Reading an antibody interface on rubredoxin

The binder covers a patch of rubredoxin formed by two cysteine-bearing loops and the short strands beside them. Valines and exposed backbone groups lie there among polar and acidic side chains.

Target sequence: MGSSTSPRMEWIWHTEVDKMAKYECQVCGYVYDEAEGDPDNDIPAGTKWEDLPDDWVCPVCGASKDQFEKIED

Starting antibody Fv: VH: QVQLQQSGAEVKKPGESLKISCKGSGYTFTKHLIGWVRQMPGKGLEWMGIIYPGISYIRYSPSFQGQVTISADKSISTAYMQWSSLKASDTAMYYCARGLTYEDEDGREVMISAFGIWGQGTMVTVSS VL: DIQMTQSPSTLSASVGDRVTITCRASQSISNYLAWYQQKPGKAPKLLIYQASTLESGVPSRFSGSESGTEFTLTISSLQPDDFATYYCQQGKKGIYTFGQGTKLEIK

The predicted pose of the binder on its target:
């Protein structure tokens, strides 16, 4: 009975994937896609915006996080 | 000492291909974007696109998307613009320009959306 | 697409005059606005970036300001070297747009 892959865990996984967001650099237009991350700078796929280090910068233009805007659906 | 040296003037016929160049010197080529700007005779400036050679990041103006190809060769610090089939309406001066940057407190180059260093221009004339 | 409407298209003035050139953006561009000077046969030269910051080596008689989506270039006392064509340029999100230019002519 007690599987470690309960329906609740599976639901949480699907919900977070469906809610992966994108953030656009207002300087250069680079898009940080949470689903893709920034692996070349040690940010794995699935890293949420709020979990990005505060000192992470746009890999294209060097802009800080405060120069990004969330892309609204 | 920072310079952008463009290839020489071109006189071409409609239907011919062309590749013009912009060689950067006196700076780290891969740390700065290069933009291309067209100026038709007697007309204003038109942005065509940009390339960030360090990661091959390219953006085109909607007006020029599919009309030209922007590229770079990092090994010789050179950016290119290329037409596969020239038209008479391509007659213009073409400038390359380097994006302005400043150095942040960690020593990283941060891009500013302005062009601080300009090449001398390449005049392209397309006529029968 | 962000459009930049620059005015006037042509401006006649005398040495010593105060002149103002205006660009209006069709939507908010923050301070991602630059001003350029171009003389015949020459590449453009950057004067001002980030709406109001003077590029190194540019005379202090040049200044830039912004109010909402309206941006101004001011030359406080026109000099003979200032007769040229001026362009504004927005650069938000890696898309760049020039105004159509203002030709500053000697009266």
């Amino acid at each position: 009975m007690g599987s470690s892959t309960s329906p609740r865990m599976e639901w949480i996984w699907h919900t977070e994937v469906d809610k992966m967001a994108k953030y656009e650099c207002q300087v250069c237009g680079y898009v940080y896609d949470e689903a893709e991350g920034d692996p070349d700078n040690d940010i794995p796929a699935g890293t949420k915006w709020e979990d990005l280090p505060d000192d992470w910068v746009c890999p294209v233009c060097g802009a800080s996080k405060d120069q990004f805007e969330k892309i609204e659906d | 000492q920072v310079q952008l040296q463009q290839s020489g003037a071109e006189v071409k016929k409609p239907g011919e291909s062309l590749k013009i160049s912009c060689k950067g010197s006196g700076y780290t080529f891969t740390k700065h974007l290069i933009g291309w700007v067209r100026q038709m005779p007697g007309k204003g400036l038109e942005w065509m696109g940009i390339i960030y050679p360090g990661i091959s990041y390219i953006r085109y103006s909607p007006s020029f998307q599919g009309q030209v190809t922007i590229s770079a060769d990092k090994s010789i610090s050179t950016a290119y613009m290329q037409w596969s089939s020239l038209k008479a309406s391509d007659t213009a001066m073409y400038y390359c320009a380097r994006g302005l940057t400043y150095e942040d407190e960690d020593g990283r180059e941060v891009m500013i959306s302005a062009f601080g260093i300009w090449g001398q221009g390449t005049m392209v004339t397309v006529s029968s | 697409d962000i459009q930049m409407t620059q005015s006037p298209s042509t401006l006649s003035a005398s040495v010593g005059d105060r002149v103002t050139i205006t660009c209006r953006a069709s939507q908010s561009i923050s301070n991602y606005l630059a001003w350029y000077q171009q003389k015949p046969g020459k590449a453009p030269k950057l004067l001002i970036y980030q709406a109001s910051t003077l590029e190194s080596g540019v005379p202090s008689r040049f200044s830039g300001s912004e109010s909402g989506t309206e941006f101004t270039l001011t030359i406080s006392s026109l000099q003979p070297d200032d007769f040229a064509t001026y362009y504004c340029q927005q650069g938000k999100k890696g898309i760049y747009t020039f105004g159509q230019g203002t030709k500053l002519e000697i009266k």

Heavy and light chain residues carry the prefixes H: and L:, target residues have none, and numbering runs sequentially along each chain. All structures and outcomes here are computed predictions, not measurements. Each candidate is made from and compared with the baseline, the best design so far.

Problem: Is the interaction with the target likely to be reinforced by L:K93A?

Solution: No, it is predicted to be left as is. In CDR-L3, L:K93 forms a salt bridge with E24, rests against E24 and Q26, and makes backbone hydrogen bonds with Q26 and V27. Alanine keeps only the Q26 contacts, which suggests that the salt bridge contributes little. The starting design remains the baseline.

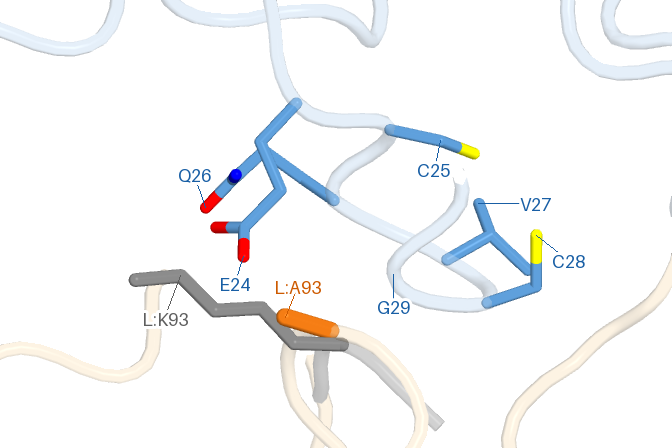
L:K93A beside target residues E24 to G29, with the old side chain gray, the new one orange and the target blue. Here and below, any dashes link polar atoms that lie close in one sampled model; the text goes by what most predictions agree on, which may be fewer bonds.

Problem: Do H:K31S, H:Y52F, H:M111Q and H:G116A together impair binding?

Solution: No, they improve predicted binding. In CDR-H3, glutamine at H:111 keeps methionine's packing and backbone bond with C61 but gives up its packing on V27 and C28. In CDR-H2, H:F52 lies against V60 as tyrosine does, while H:31 and H:116 have no lasting contact before or after. These contacts do not explain the gain. All four replacements enter the baseline.

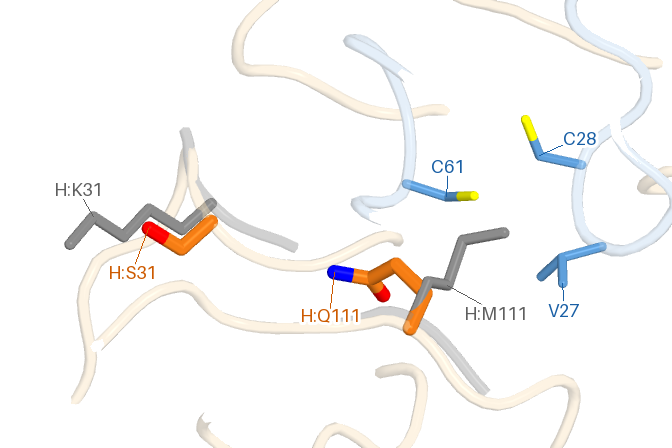
H:M111Q and H:K31S, with target residues V27, C28 and C61.

Problem: Is L:L33F expected to increase affinity for the target?

Solution: Yes, an increase is expected. Neither side chain at this CDR-L1 position steadily touches the target, but neighbouring L:Y32 gains a hydrogen bond to Q67. The larger ring may act indirectly, by adjusting how the loop sits. L:F33 is carried forward.

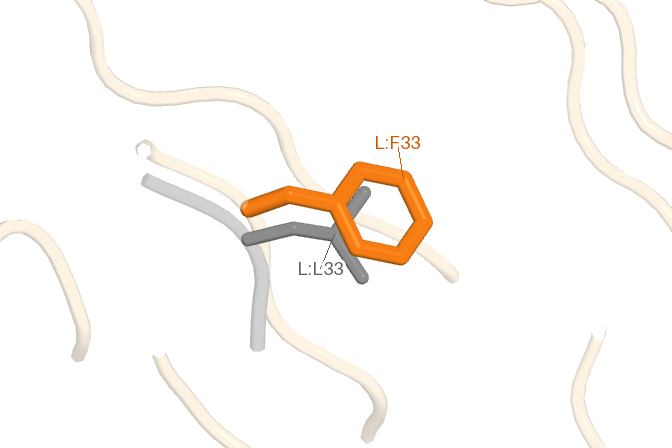
L:L33F, with no target residue near enough to be drawn.

Problem: With H:G99L, L:I29V and L:S30D, would you call the result a stronger or weaker binder?

Solution: Stronger, by prediction. H:99 in CDR-H3 and L:29 in CDR-L1 stay out of steady contact, and L:D30 brings a negative charge near E69, normally an unfavorable pairing. Elsewhere, H:L33 now packs against V60 and H:Q111 bonds to its backbone, while H:F52 leaves C28 and C61 and H:I55 leaves V60. A better fit around V60 may be responsible, though no single replacement can take the credit. All three join the baseline.

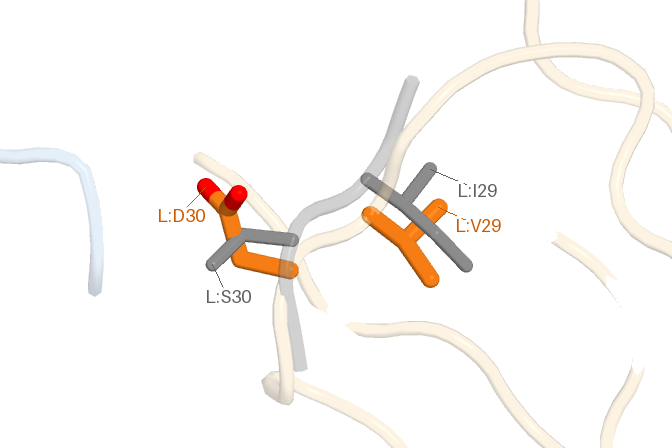
L:S30D and L:I29V, with no target residue near enough to be drawn.

Problem: Your budget covers only candidates that improve binding. Does H:Y57L with H:Q111L and L:K92R qualify?

Solution: It doesn't; predicted binding drops sharply, and the complex cannot be placed reliably. In the baseline, H:Y57 of CDR-H2 hydrogen-bonds to the backbone of C28, G29 and Y30 and lies against Y30 and V60. H:Q111 bonds to the V60 backbone, and L:K92 in CDR-L3 only grazes Q26 and V27. Leucine side chains cannot form hydrogen bonds, a plausible cause of the loss. The baseline stays.

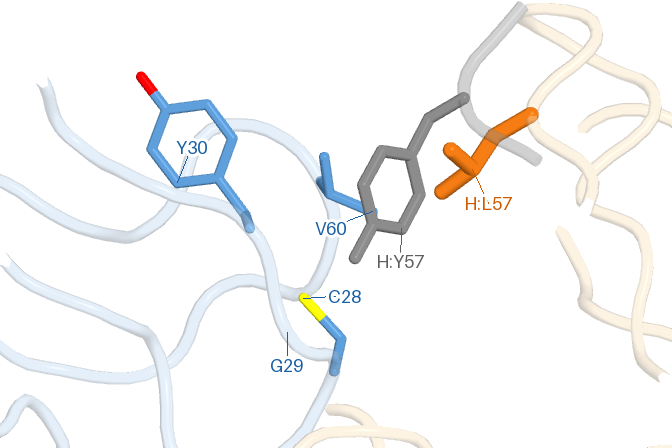
H:Y57L, with target residues C28, G29, Y30 and V60.

Problem: Is the interaction likely to be reinforced by H:Q111L alone?

Solution: No, it is predicted to be undermined. Leucine keeps the backbone bond with C61 and packs against V27 and C61, but loses the bond to V60. L:Y32 also lets go of Q26 and Q67, and L:K93 stops packing on E24. New packing by H:I55 on V60 and H:R108 on V57 does not compensate. An amide appears to suit this exposed backbone, and glutamine stays.

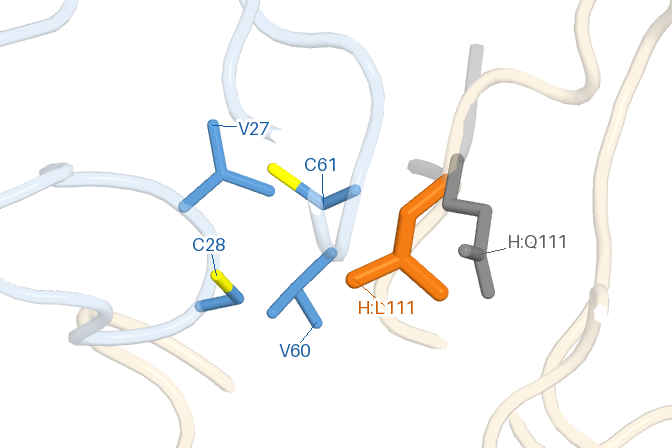
H:Q111L, with target residues V27, C28, V60 and C61.

Problem: Do H:R59I, L:K92L and L:K93V impair binding?

Solution: No; predicted binding is left intact. L:V93 loses the E24 salt bridge but retains packing on E24 and Q26 and the backbone bond with Q26. L:L92 settles against Q26, and H:59 in CDR-H2 remains marginal. Again the charge at L:93 looks dispensable. With no gain, the baseline is unchanged.

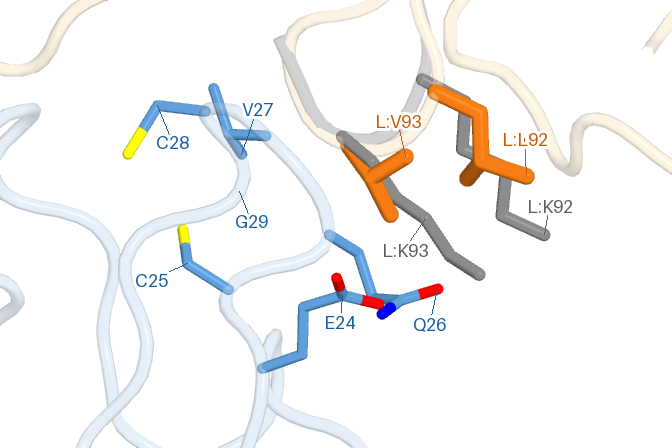
L:K93V and L:K92L, with target residues E24 to G29.

Problem: Are H:Y57V, H:R108M and L:Y32L expected to increase affinity?

Solution: No; a large decrease is expected, with no dependable binding geometry. In the baseline, H:Y57 bonds to the backbone from C28 to Y30, H:R108 of CDR-H3 to the D55 backbone, and L:Y32 to Q67. Nonpolar replacements cannot reproduce these bonds, and both aromatic rings disappear. That probably explains the loss, though the shares cannot be separated. None is kept.

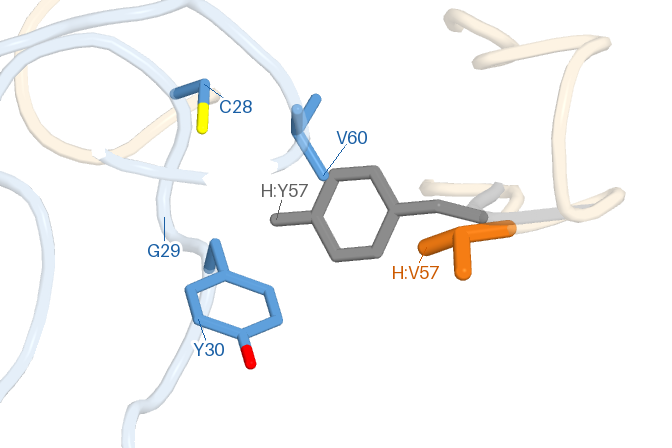
H:Y57V laid onto the baseline pose, with target residues C28, G29, Y30 and V60.

Problem: Would H:F52L, L:Y32D, L:K93H and L:G94A make a stronger or weaker binder?

Solution: Much weaker, as modelled. H:L52 still meets V60, but L:D32 only brushes Q26, where tyrosine covers Q26 and V27 and bonds to Q67. L:H93 bonds to Q26 and loses E24. L:A94 touches C28, and its backbone bond moves from V27 to Q26. Despite new contacts, including a salt bridge from L:K92 to E69, H:Y57 loses its bond to G29 and H:Q111 its bond to V60. Uncovering V27 and shifting CDR-L3 may both hurt. The baseline stands.

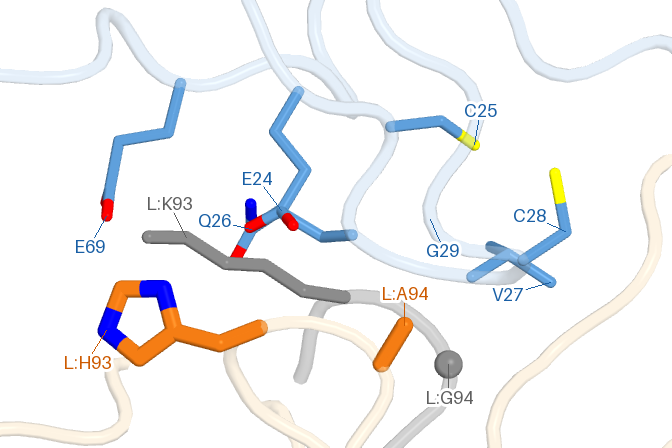
L:K93H and L:G94A, with the old binder laid onto the new pose beside target residues E24 to G29 and E69.

Problem: If only improved binding earns a place in your budget, does H:Q111P qualify?

Solution: It doesn't; computed binding falls steeply. Proline packs against V27, C61, G62 and A63, but the hydrogen bonds with V60 and C61 vanish. H:L33 also leaves V60 and L:Y32 leaves V27, although L:K92 pairs with E69. Proline has neither a backbone NH nor a side-chain amide, and extra packing seems a poor substitute. H:Q111 is retained.

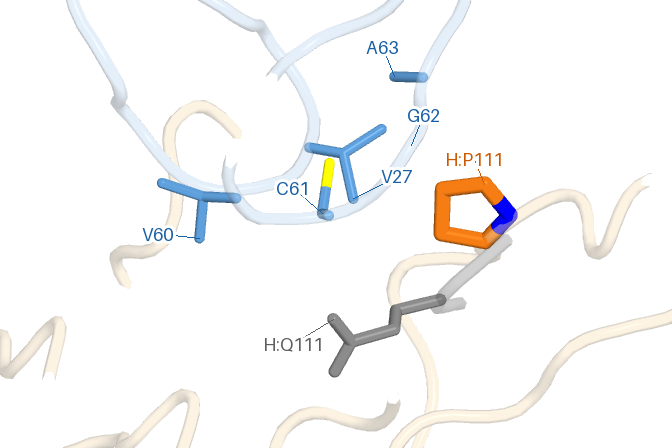
H:Q111P, with target residues V27 and V60 to A63.

Problem: Is L:Y32F likely to reinforce the interaction?

Solution: No, the prediction leaves it about as it is. Phenylalanine preserves the packing on Q26 and V27 and, lacking a hydroxyl, drops the bond to Q67. The ring therefore seems to be the useful part, and the Q67 bond alone is unlikely to explain the earlier gain from L:L33F. The baseline keeps tyrosine.

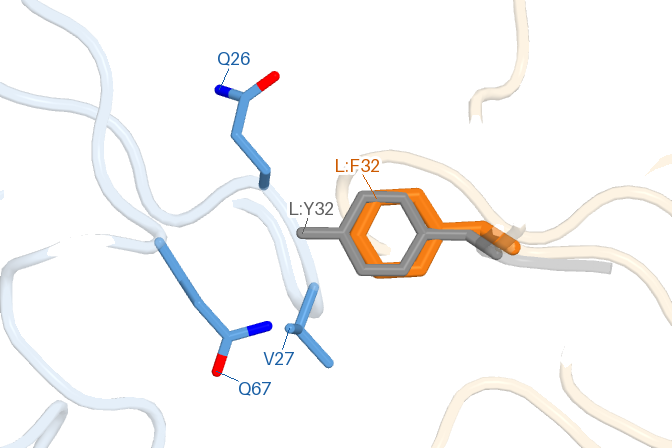
L:Y32F, with target residues Q26, V27 and Q67.

Problem: Do H:F52N, H:Y57R, H:R108H and L:Y32I impair binding?

Solution: Yes, predicted binding is severely impaired, and the new contacts are too uncertain to read. The candidate removes the rings that cover V60, Y30, Q26 and V27, along with the arginine that reaches D55. Polar asparagine and charged arginine are presumably poor partners for nonpolar V60. The candidate is set aside.

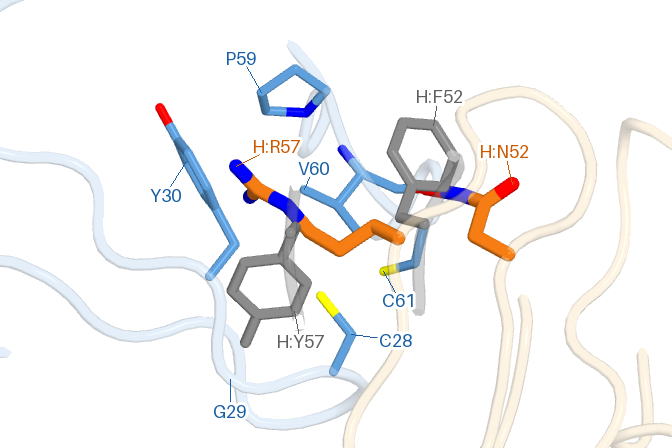
H:Y57R and H:F52N, with target residues C28 to Y30 and P59 to C61.

Problem: Are H:I58T, L:K93G and L:G94A expected to raise affinity?

Solution: No; a decrease is expected. H:58 in CDR-H2 has no steady contact either way. L:G93 still bonds to Q26 but loses lysine's packing and salt bridge, and L:A94 again touches C28 and switches its bond from V27 to Q26. L:K92 gains a salt bridge with E69, while H:L33 slides from V60 to C28 and H:Y57 loses Y30. The added methyl at L:94 or a looser backbone at L:93 may nudge the target out of place. Nothing is carried forward.

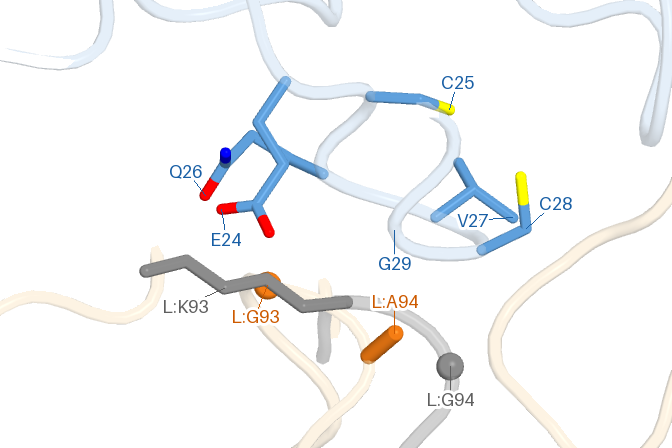
L:K93G and L:G94A, with target residues E24 to G29.

Problem: Given H:L33P, H:F52Y, H:E109Q and H:Q111R, would you call the binder stronger or weaker?

Solution: Far weaker, by prediction. Proline at H:33 in CDR-H1 gives up V60, H:Y52 touches V60 and C61, and H:109 stays peripheral. H:R111 reaches V27, C61, A63 and Q67 but lacks glutamine's bond to V60 and its backbone pairing with C61. H:I55 and H:R59 gain contacts, yet H:Y57 loses its bonds to C28, G29 and Y30. Disrupted bonding to both target loops is a likely cause. The baseline holds.

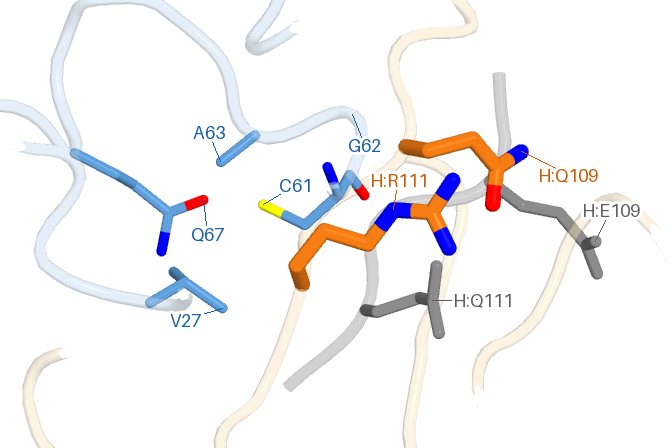
H:Q111R and H:E109Q, with the old binder laid onto the new pose beside target residues V27, C61 to A63 and Q67.

Problem: On a budget reserved for better binders, does H:L33E with H:R59L and L:Y32F qualify?

Solution: It doesn't; modelled binding goes far down, and the binder shifts on the target. H:E33 merely skims V60 and C61, H:L59 has no steady contact, and L:F32 keeps only V27. Since L:Y32F alone is tolerated and H:R59 is marginal, suspicion falls on placing a charge where leucine meets V60, though this replacement is not isolated. The baseline is kept.

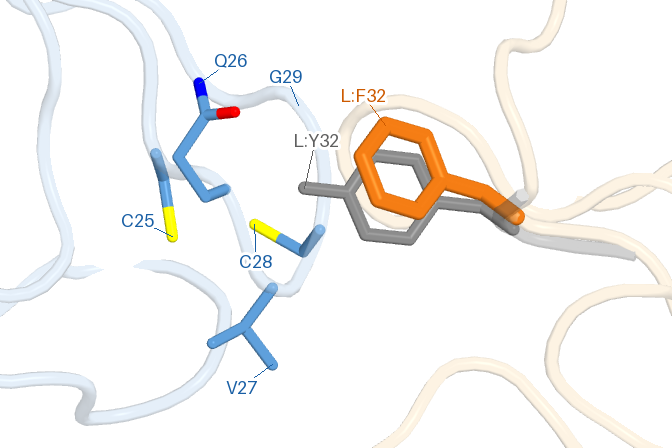
L:Y32F, with the old binder laid onto the new pose beside target residues C25 to G29.

Problem: Are H:F52L, H:Y57S, H:S113Y and L:Y32F likely to reinforce the interaction?

Solution: No, it is predicted to be badly undermined, and no trustworthy arrangement emerges. Serine at H:57 retains a hydroxyl but probably cannot reach the backbone that tyrosine binds, or cover Y30 and V60. H:52 loses its ring beside V60, and tyrosine at H:113 in CDR-H3 may crowd V27, which serine just brushes. The baseline is unchanged.

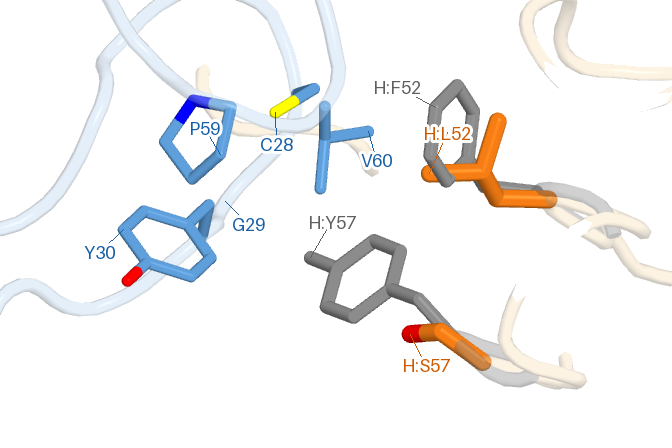
H:Y57S and H:F52L laid onto the baseline pose, with target residues C28 to Y30, P59 and V60.

Problem: Does L:K93Y impair binding?

Solution: No; computed binding is about the same. Tyrosine keeps the packing on E24 and Q26 and the backbone bond with Q26. It loses the salt bridge but adds a backbone bond with G29 and a hydrogen bond to E69, while L:K92 engages Q26. The new contacts bring no evident net benefit, so lysine stays.

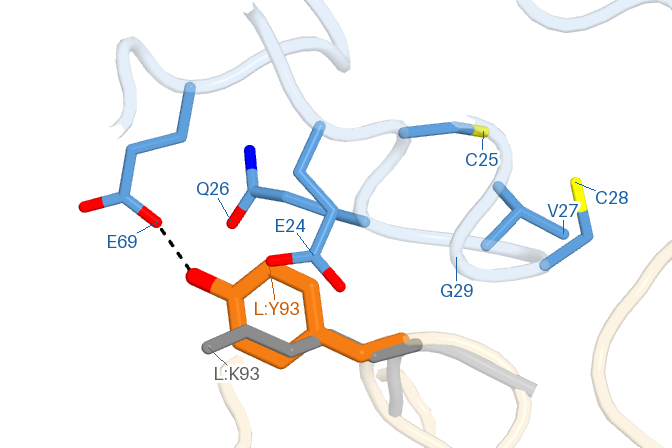
L:K93Y, with target residues E24 to G29 and E69.

Problem: Are H:S31L, H:L33W, H:F52Y and L:K92S expected to increase affinity?

Solution: No; a large decrease is expected, and the binder's placement becomes uncertain. In the baseline, H:L33 and H:F52 press against V60 with H:S31 at its edge, while L:K92 lightly touches Q26 and V27. Enlarging all three heavy chain residues may overfill the space around V60. None of these replacements is adopted.

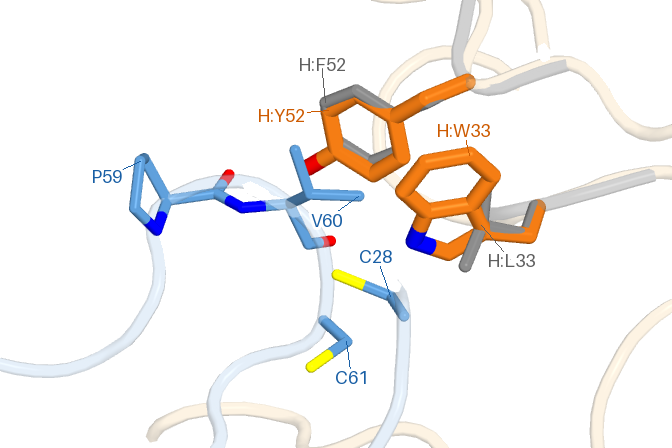
H:L33W and H:F52Y laid onto the baseline pose, with target residues C28 and P59 to C61.

The best design overall is the fourth candidate, which carries H:K31S, H:Y52F, H:G99L, H:M111Q, H:G116A, L:I29V, L:S30D and L:L33F. It is predicted to bind far better than the start, with moderate confidence in the modelled interface.

Final sequence: VH: QVQLQQSGAEVKKPGESLKISCKGSGYTFTSHLIGWVRQMPGKGLEWMGIIFPGISYIRYSPSFQGQVTISADKSISTAYMQWSSLKASDTAMYYCARLLTYEDEDGREVQISAFAIWGQGTMVTVSS VL: DIQMTQSPSTLSASVGDRVTITCRASQSVDNYFAWYQQKPGKAPKLLIYQASTLESGVPSRFSGSESGTEFTLTISSLQPDDFATYYCQQGKKGIYTFGQGTKLEIK

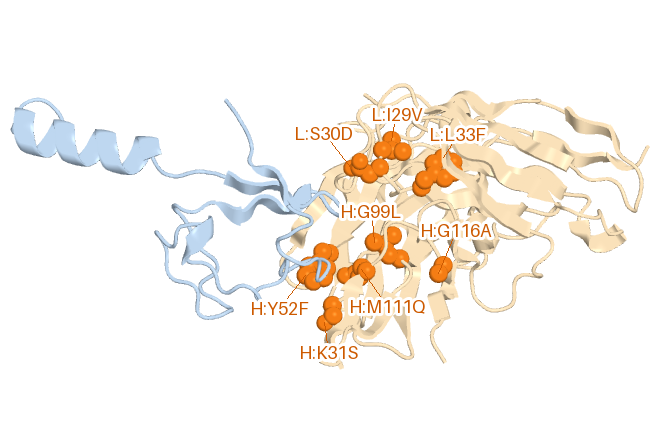
The whole final complex, with the target pale blue, the binder pale orange and side chains that differ from the start as orange spheres.

Against this target, the predictions favor a binder that hydrogen-bonds to the backbone of both cysteine loops while covering V27 and V60. They favor tyrosine at H:57 for the stretch from C28 to Y30, although it is only ever replaced alongside other residues. At H:111, glutamine bonds with V60 and C61 and outperforms leucine and proline in direct comparisons. V60 appears to want nonpolar partners such as H:L33 and H:F52, while Q26 and V27 suit tyrosine or phenylalanine at L:32. Glycine at L:94 preserves the backbone bond with V27, whereas L:93 accepts varied side chains. Residues behind the interface matter too, as L:F33 shows.

The predictions argue against proline at H:111 and, on the less direct evidence of combined replacements, against removing the rings at H:57 and L:32, putting charge or excess bulk around V60, and adding a side chain at L:94.